Redesigning a nanobody loop surface against a fibronectin type III domain

The site considered here poses a mixed chemical problem. Greasy side chains lie on its strands and in a nearby loop, acidic side chains sit close by, and a stretch of strand offers its backbone for hydrogen bonding. A binder has to bury the greasy parts, answer the charges and satisfy the backbone, all with one small set of loops.

The target is a fibronectin type III domain-containing protein from a Latescibacteria bacterium, and the binder is a nanobody, a single antibody domain that makes most of its contacts through three loops, CDR1, CDR2 and CDR3. Both the structures and the binding effects described here are computed estimates, and only experiments could confirm them. Residues are numbered sequentially along each chain, not by an antibody scheme.

Target sequence: MTTKVLTLGVMLVLALGCSNDLELPTAYHQSYLAMPTEVEVSLSGGSVQVTWQIESIENVAAFVVSFIDATGSVETRSVEDPSARSLEVDTLNIESGSIIQVQVRAADGNDFLGPLSAVVRLSVD
Starting nanobody sequence: QVQLVESGGGLVQAGGSLRLSCAASGFTSSIFRMAWYRQAPGKEREWVAAIRLSNGSPKYADSVKGRFTISRDNAKNTVYLQMNSLKPEDTAVYYCYVQLLEPYWGQGTQVTVSA

Folding the sequences together gives this model.
């Protein structure tokens, strides 16, 4: 039981993790930088608040938050704190009736960017 | 249209210097980081250096620290890689890289360091 299960688990990780880092669907392969999850976005008084979670802060030095407007233009903001779980921005050009797309990713000490979170949309008004 | 155009590659003897340039155009978005990668024949593309555009903070791969310097000229939307004390091991195609939501690569410029 245990010996065979452990062998298969190890072999699955090796078989999927080697050249397939971008294609690895297995629970045993950990990325160098974890993807932020549970991203939420809200607007209050002209300020956009973004919150997120992350399962591991290993190698994380910062978070980078991307805001995509209706034209596809991207603005970024960063938080230089691996323990951060939120960002408030009051300098975005927010137009009533528009939709802003938001994604979060971690960065390491060399500003390597980790995987993007799922897109979260904010409808303005 | 978004373009990254590298220049400054060429043939140089070991111990020599080259300066690479990457001119970025067509970007209307704020760019967090610009980087240089290189790919030698038969090897995987590897990171060389990067610069954060908001504050000019440079980072380097260990193999090039002390020999290479990355810098920027925001007025020209251009990033430079000054390569000194070149070694045959630095022979590669050097690519400029921008990460917005998706990656953007330049066409590459050949650097050849002869013994």
């Amino acid at each position: 039981m245990t010996t065979k299960v452990l062998t298969l688990g190890v072999m699955l990780v090796l078989a999927l993790g080697c050249s397939n880092d971008l294609e690895l669907p297995t629970a045993y392969h950990q990325s160098y930088l974890a993807m932020p999850t549970e991203v939420e976005v809200s607007l209050s008084g002209g300020s956009v608040q973004v919150t997120w979670q992350i399962e591991s802060i290993e190698n994380v030095a910062a978070f980078v938050v991307s805001f995509i407007d209706a034209t596809g233009s991207v603005e970024t903001r960063s938080v230089e704190d691996p323990s951060a779980r939120s960002l408030e921005v009051d300098t975005l050009n927010i137009e009533s009736g528009s939709i802003i797309q938001v994604q979060v990713r971690a960065a390491d000490g060399n500003d390597f960017l980790g995987p993007l979170s799922a897109v979260v949309r904010l409808s303005v008004d | 249209q978004v373009q990254l155009v590298e220049s400054g590659g060429g043939l140089v003897q070991a111990g020599g210097s080259l300066r690479l340039s990457c001119a970025a155009s067509g970007f209307t978005s704020s760019i967090f980081r610009m980087a240089w990668y290189r790919q030698a024949p038969g090897k995987e593309r590897e990171w060389v250096a990067a610069i954060r555009l908001s504050n000019g903070s440079p980072k380097y791969a260990d193999s090039v620290k002390g020999r290479f310097t990355i810098s920027r000229d925001n007025a020209k939307n251009t990033v430079y890689l000054q390569m000194n004390s070149l070694k045959p091991e630095d022979t590669a195609v050097y690519y400029c890289y921008v990460q917005l939501l998706e990656p953007y690569w330049g066409q590459g410029t050949q650097v050849t360091v002869s013994a």

In the starting model, CDR1 lies along the target strand at Val74: Ser29 and Ser30 hydrogen-bond there, and Phe32 packs on Val64, Ser78, Asp111 and Leu113. Arg33, also in CDR1, and the framework residue Trp47 meet the target loop at Asn110 to Phe112. Arg52 in CDR2 forms salt bridges with the target's Glu80 and Asp111. From CDR3, Leu101 packs on Ile68, Val74 and Leu116. Each variant below carries one or two changes to the best design so far.

1. This variant combines Phe32 to Leu in CDR1 with Gln99 to Met in CDR3. Phe32 packs on the target's Val64, Ser78, Asp111 and Leu113, and Gln99 also packs on Leu113. Predicted binding is greatly reduced, so the starting design stays in place. The model gives no reliable placement for the new side chains. Losing the aromatic ring may contribute, but the two changes cannot be separated.

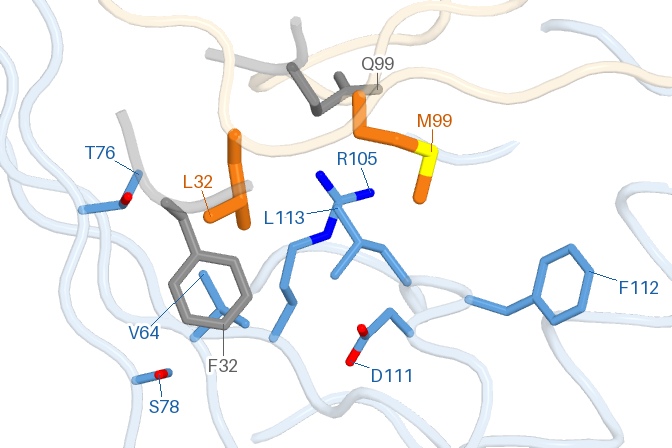
Phe32 to Leu and Gln99 to Met, with the old side chains in gray, the new ones in orange and target residues including Val64, Asp111 and Leu113 in blue. Dashes in these pictures mark polar contacts in a single prediction; the text follows the consensus of the predictions, so the two can differ.

2. Here Phe32 becomes Tyr and, in CDR3, Leu100 becomes Val. Phe32 has the contacts just described, while Leu100 uses its backbone to hydrogen-bond to the target's Arg105. Predicted binding is improved, and both changes are carried forward. The binder shifts: Tyr32 packs on Val64 and Leu113, Val100 packs on Val74, Arg52 gains a hydrogen bond to Ser78, and the backbone of Leu101 takes up the bond to Arg105. Ser30 loses its bond to the backbone of Thr76. Tyr keeps an aromatic ring against the greasy patch, which probably helps, though the credit belongs to the pair.

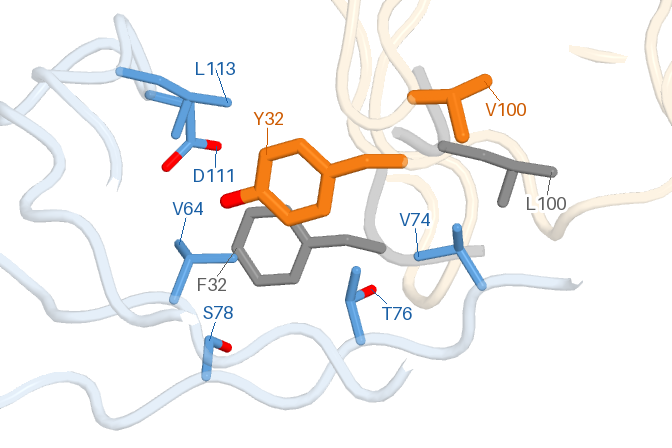
Phe32 to Tyr and Leu100 to Val, near the target's Val64, Val74 and Leu113.

3. The next variant changes Tyr32 to Leu and Arg52 to Gln. Tyr32 packs on Val64 and Leu113; Arg52, in CDR2, hydrogen-bonds to Ser78 and forms salt bridges with Glu80 and Asp111. The pair is computed to be strongly unfavorable, and neither change is kept. No trustworthy pose emerges, so there are no new contacts to read. Gln carries no charge and cannot replace the salt bridges, which may be part of the cost.

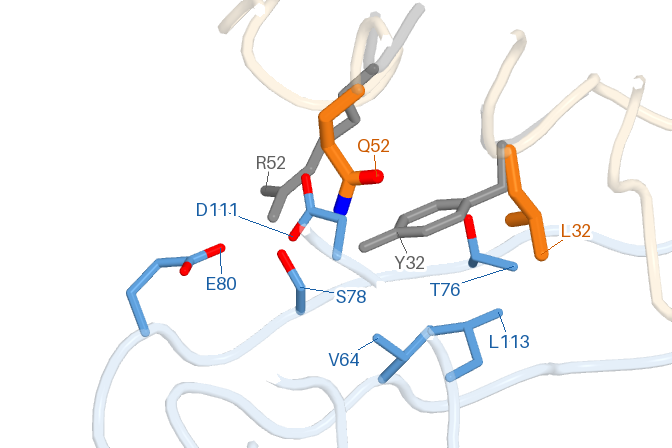
Tyr32 to Leu and Arg52 to Gln, laid onto the earlier design's pose, near the target's Val64, Glu80, Asp111 and Leu113.

4. Two changes come together again: Ser30 to Arg in CDR1 and Arg52 to Ser in CDR2. Ser30 pairs backbone to backbone with the target's Val74, and Arg52 has the polar contacts to Ser78, Glu80 and Asp111. Predicted binding falls steeply, and the best design so far is unchanged. The placement is again uncertain. Ser is short and uncharged, so the loss of the salt bridges is a likely factor, but the change at position 30 may matter too.

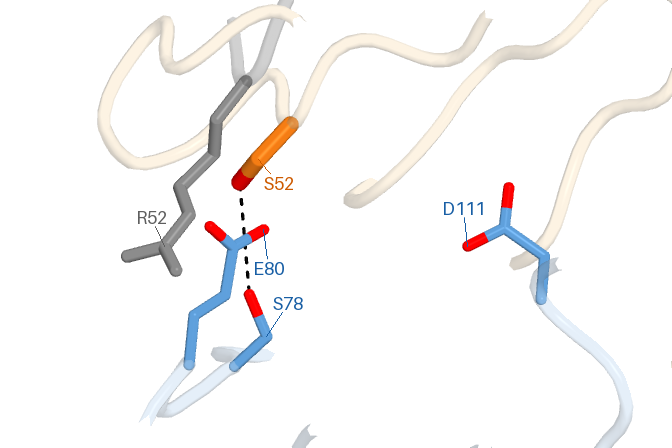
Arg52 to Ser, near the target's Ser78, Glu80 and Asp111.

5. A single change, Ser29 to Gln, falls in CDR1. Ser29 packs on Val74 and its side chain hydrogen-bonds to that residue's backbone. Predicted binding is reduced, though not drastically, and Ser29 stays. Gln29 still packs on Val74 but no longer makes the hydrogen bond, and the neighboring Thr28 loses its backbone bond to Ser73. The longer side chain probably fits less well against this strand.

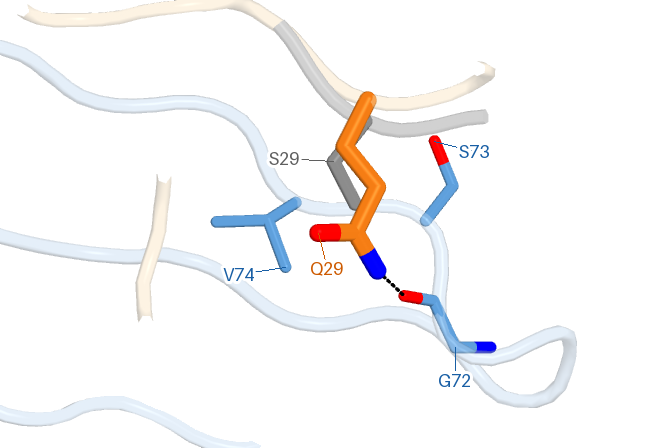
Ser29 to Gln, near the target's Gly72, Ser73 and Val74.

6. This variant pairs Ser29 to Leu with Leu101 to Val in CDR3. Ser29 contacts Val74 as before; Leu101 packs on Ile68 and Leu116, while its backbone hydrogen-bonds to Arg105. Predicted binding is much reduced, and both original residues remain. With no dependable pose, the contacts cannot explain the result. Leu29 cannot make the side-chain hydrogen bond that Ser29 makes, and Val101 is smaller than Leu, so either change could be at fault.

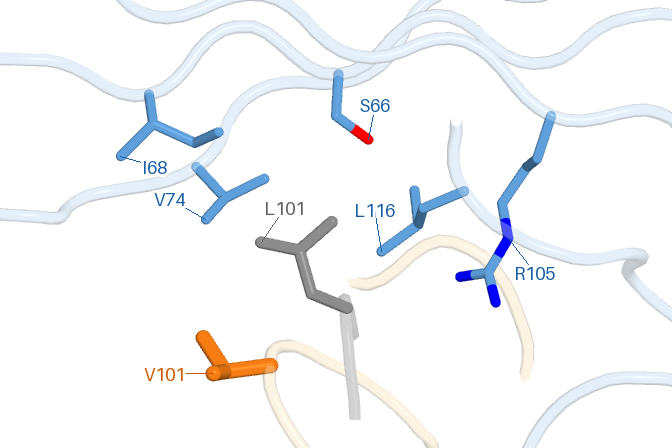
Leu101 to Val, laid onto the earlier design's pose, near the target's Ile68, Val74 and Leu116.

7. Leu101 to Asp is tried alone. The old residue is the one packed on Ile68 and Leu116, with its backbone bonded to Arg105. The change is computed to be highly unfavorable, and Leu101 is retained. The new side chain has no confidently modeled position, but a negative charge is a poor match for two greasy neighbors, and that is the likely reason.

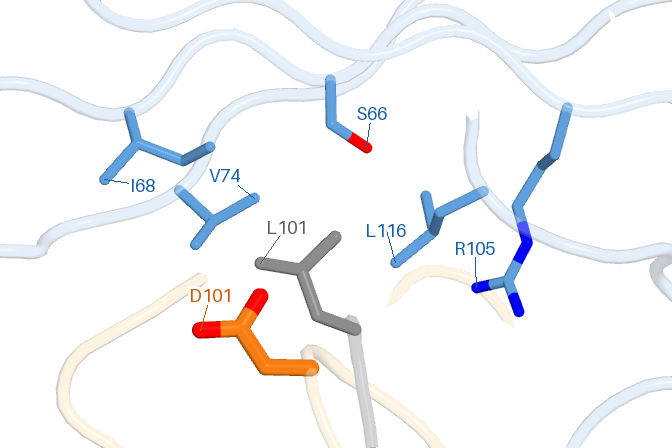
Leu101 to Asp, laid onto the earlier design's pose, near the target's Ile68, Arg105 and Leu116.

8. In CDR1, Ser29 becomes Trp and Ser30 becomes Leu. Ser29 packs on Val74 and bonds to its backbone; Ser30 pairs with Val74 through backbone alone. The predicted effect is a large loss of binding, so both serines stay. The model does not settle on a clear arrangement. Two bulky side chains in place of two small ones may crowd the strand, but this variant cannot say which one matters more.

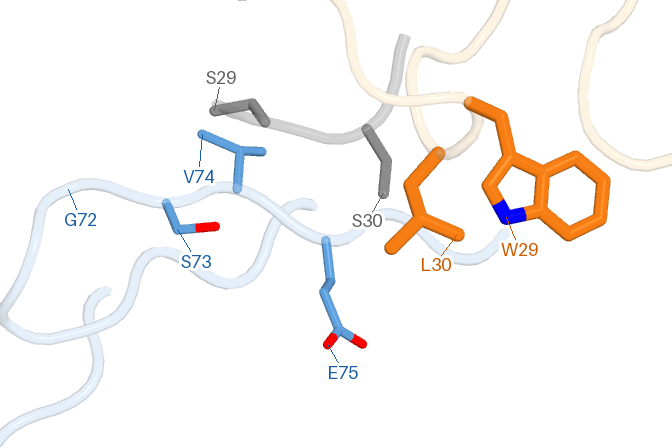
Ser29 to Trp and Ser30 to Leu, laid onto the earlier design's pose, near the target's Ser73, Val74 and Glu75.

9. Now Arg33 changes to Met and Arg52 to Asn. Arg33, in CDR1, hydrogen-bonds to the backbone of Asn110 and packs on Asp111 and Phe112; Arg52 holds Ser78, Glu80 and Asp111. Predicted binding is essentially unchanged, and the best design so far keeps both arginines. Met33 has only a slight contact with Asp111, and Asn52 packs on Asp111 without a salt bridge. As the binder shifts, Ser30 gains hydrogen bonds to the backbone of Val74 and Thr76, and Tyr32 packs on Asp111. These gains may offset the losses.

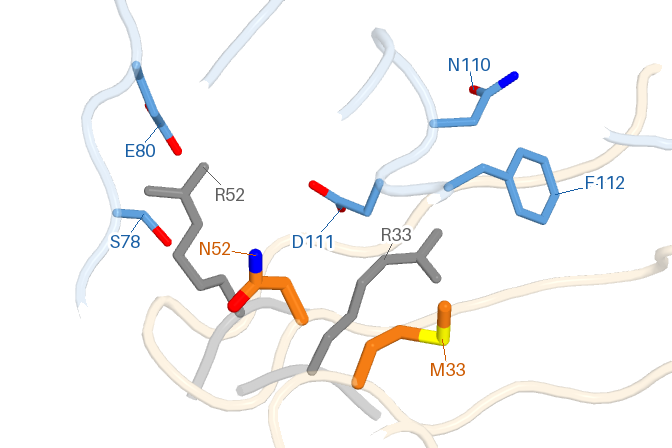
Arg33 to Met and Arg52 to Asn, near the target's Glu80, Asp111 and Phe112.

10. Two neighbors in CDR1 change: Tyr32 to Ile and Arg33 to Val. Tyr32 packs on Val64 and Leu113, while Arg33 reaches Asn110, Asp111 and Phe112. Predicted binding drops sharply, and neither change is adopted. The pose is too uncertain to yield contacts. Ile is greasy but not aromatic, which may be a drawback at position 32, although the change beside it clouds the reading.

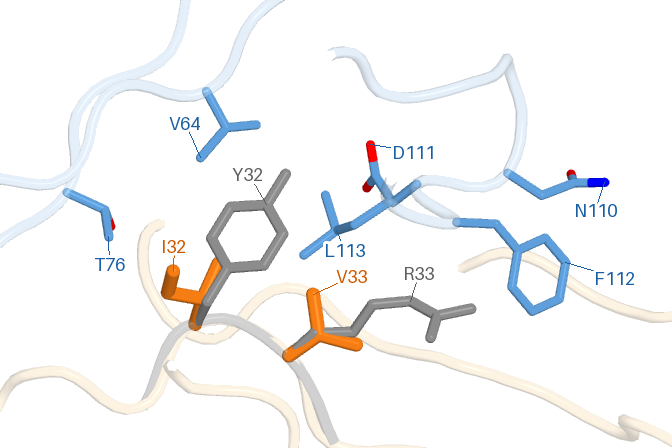
Tyr32 to Ile and Arg33 to Val, laid onto the earlier design's pose, near the target's Val64, Asp111 and Leu113.

11. Arg52 to Lys is combined with Val100 to Leu, which restores the starting residue in CDR3. Arg52 has its hydrogen bond to Ser78 and salt bridges to Glu80 and Asp111; Val100 packs on Val74. Together the changes are computed to be strongly unfavorable, and Arg52 and Val100 remain. Lys52 keeps both salt bridges and packs on Asp111, but the bond to Ser78 is gone. Leu100 only grazes Arg105, and Thr28 loses its backbone bond to Ser73. Keeping the positive charge is evidently not enough to rescue this pair.

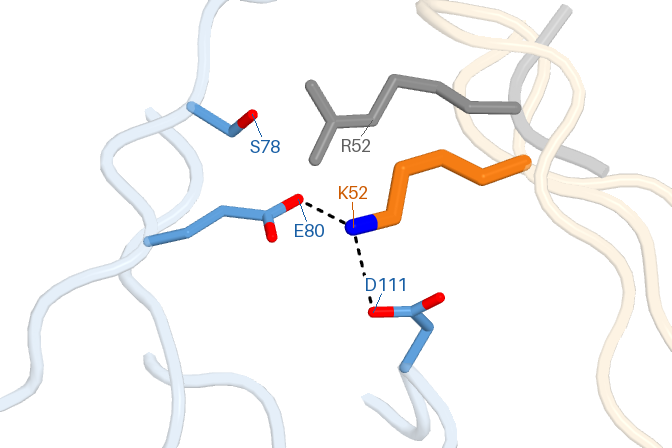
Arg52 to Lys, near the target's Ser78, Glu80 and Asp111.

12. This variant joins Lys59 to Arg in CDR2 with Tyr97 to Glu in CDR3. Lys59 packs on Asn110 and hydrogen-bonds to the backbone of Gly109; Tyr97 has no lasting contact with the target. Predicted binding is improved, and both changes enter the best design so far. Arg59 repeats the contacts of Lys59, and Glu97 also stays clear of the target. The pose shifts, and Arg33 loses its bond to the backbone of Asn110. The listed contacts do not explain the gain or divide it between the two changes.

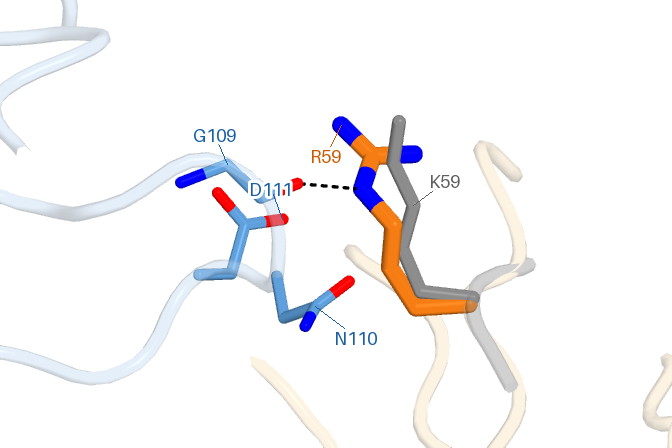
Lys59 to Arg, near the target's Gly109, Asn110 and Asp111.

13. Arg33 to Lys is a single change in CDR1. In the current pose, Arg33 hydrogen-bonds to the backbone of Asp111 and packs on Asp111 and Phe112. The change is computed to be favorable, and Lys33 is carried forward. It keeps the hydrogen bond but not the packing, while the binder shifts slightly in its seat. The positive charge is preserved, yet the contacts alone do not show why Lys should do better.

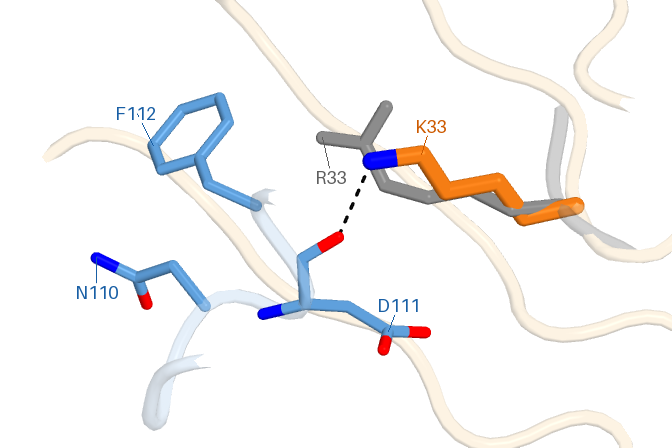
Arg33 to Lys, near the target's Asn110, Asp111 and Phe112.

14. At position 99 in CDR3, Gln becomes Glu. Gln99 packs on Leu113. Predicted binding is reduced, and Gln99 stays. This is surprising from the contacts: Glu99 still packs on Leu113 and adds a salt bridge with Arg105, Ser30 gains bonds to the backbone of Val74 and Thr76, and the backbone of Val100 bonds to Arg105. The pose has shifted, but nothing listed accounts for the loss.

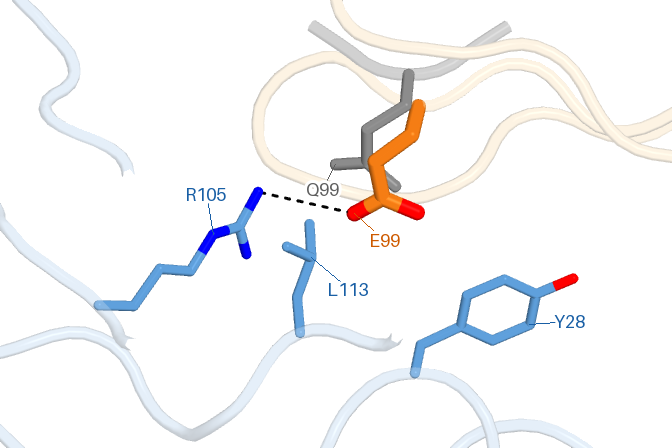
Gln99 to Glu, near the target's Tyr28, Arg105 and Leu113.

15. Tyr32 to Asn is examined by itself. In the best design so far, Tyr32 packs on Val64, Asp111 and Leu113 and hydrogen-bonds to Asp111. Predicted binding is greatly reduced, and Tyr32 is kept. Asn32 bonds to Thr76 instead, the packing disappears, and Arg52 loses its bond to Ser78 as the pose moves. A small polar side chain probably cannot replace an aromatic ring on this greasy patch.

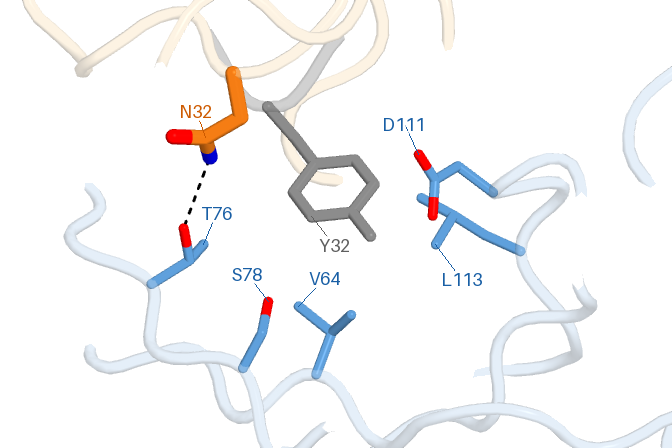
Tyr32 to Asn, near the target's Val64, Thr76, Asp111 and Leu113.

16. Ser30 to Glu in CDR1 is paired with Pro103 to Lys in CDR3. Ser30 pairs with Val74 through the backbone, and Pro103 makes only a glancing contact with the target's Tyr28. The pair is computed to be unfavorable, and neither change is kept. Glu30 preserves the backbone pairing and adds hydrogen bonds to Thr76, including one to its backbone, while Lys103 has no steady partner. The extra bonds do not translate into better predicted binding, and the contacts leave the reason open.

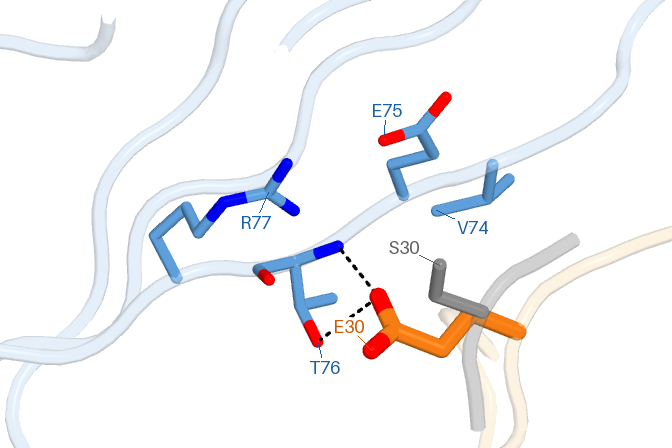
Ser30 to Glu, near the target's Val74, Glu75, Thr76 and Arg77.

17. Arg59 becomes Gly in CDR2 and Gln99 becomes Lys in CDR3. Arg59 bonds to the backbone of Gly109 and packs on Asn110; Gln99 packs on Leu113. A large drop in predicted binding follows, leaving Arg59 and Gln99 in place. No firm pose is available. Gly has no side chain with which to replace Arg59's contacts, a plausible cost, but the share due to Lys99 is unknown.

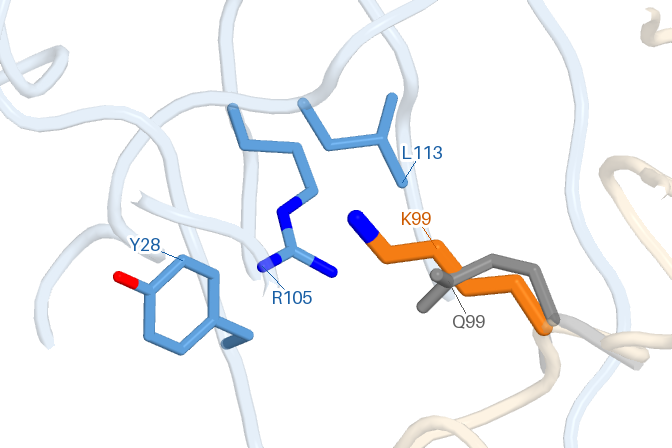
Gln99 to Lys, laid onto the earlier design's pose, near the target's Tyr28, Arg105 and Leu113.

18. Ser29 to Trp now appears without a companion change. Ser29 packs on Val74 and hydrogen-bonds to its backbone. Predicted binding is again far lower, so Ser29 remains. Trp29 packs on Ser73 and Val74, but its predecessor's hydrogen bond is missing, as is Thr28's backbone bond to Ser73. The large ring system probably disturbs the close approach of CDR1 to the strand.

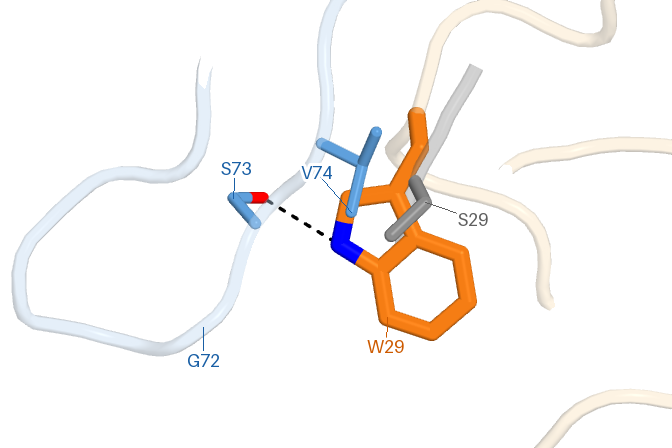
Ser29 to Trp, near the target's Gly72, Ser73 and Val74.

19. Arg52 to Asn is likewise tried alone. Arg52 hydrogen-bonds to Ser78 and forms salt bridges with Glu80 and Asp111. Predicted binding is reduced, and Arg52 is retained. Asn52 keeps a hydrogen bond to Asp111 but has no charge for a salt bridge, the likely weakness. Ser30 gains several bonds to Val74 and Thr76 as the pose shifts, but they do not make up the difference.

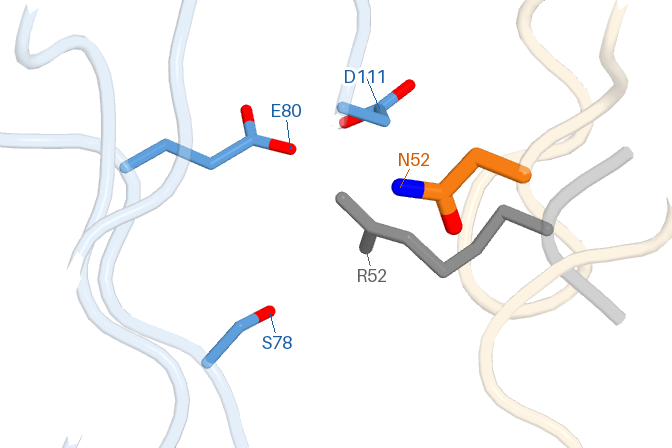
Arg52 to Asn, near the target's Ser78, Glu80 and Asp111.

The overall best is therefore the design reached with Arg33 to Lys. It differs from the start by that change and by Phe32 to Tyr, Lys59 to Arg, Tyr97 to Glu and Leu100 to Val, and its predicted binding is far better than that of the starting design.

Best nanobody sequence: QVQLVESGGGLVQAGGSLRLSCAASGFTSSIYKMAWYRQAPGKEREWVAAIRLSNGSPRYADSVKGRFTISRDNAKNTVYLQMNSLKPEDTAVYYCEVQVLEPYWGQGTQVTVSA

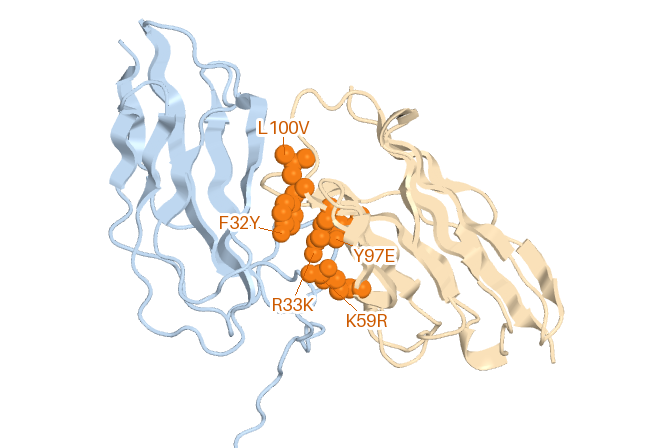
The whole complex, with the target in pale blue, the binder in pale orange and the side chains that differ from the start as orange spheres.

What does this target want from a binder? The predictions favor an aromatic side chain at position 32, against Val64 and Leu113. Tyr serves well there, while Asn alone is costly, and Leu and Ile fare badly in combinations. At position 101 they favor Leu, set against Ile68 and Leu116; Asp is clearly disfavored, and Val is doubtful because it was tried only alongside another change.

Next to Val74, small is better. Ser29 outperforms Gln and, by a wide margin, Trp. Ser30 is best left alone on present evidence, although every change there came with a second one. Val100 also packs on Val74, but its advantage over Leu was never isolated.

Facing Glu80 and Asp111, the predictions favor Arg at position 52. Asn is worse by itself, and Lys gives no sign of being an adequate substitute, though it was paired with another change. At position 33, Lys is preferred to Arg, for reasons the contacts do not reveal. Arg59 belongs to an improved pair and is worth keeping, with the same caution about credit. Gln99 should stay too: Glu lowers predicted binding even though it gains a salt bridge.

That last result carries the broader lesson. Added hydrogen bonds or salt bridges do not guarantee better predicted binding here, so a new contact is best weighed against the fit of the whole interface. The things to avoid are bulk at position 29, charge at position 101, and loss of the aromatic ring at position 32 or of the arginine at position 52.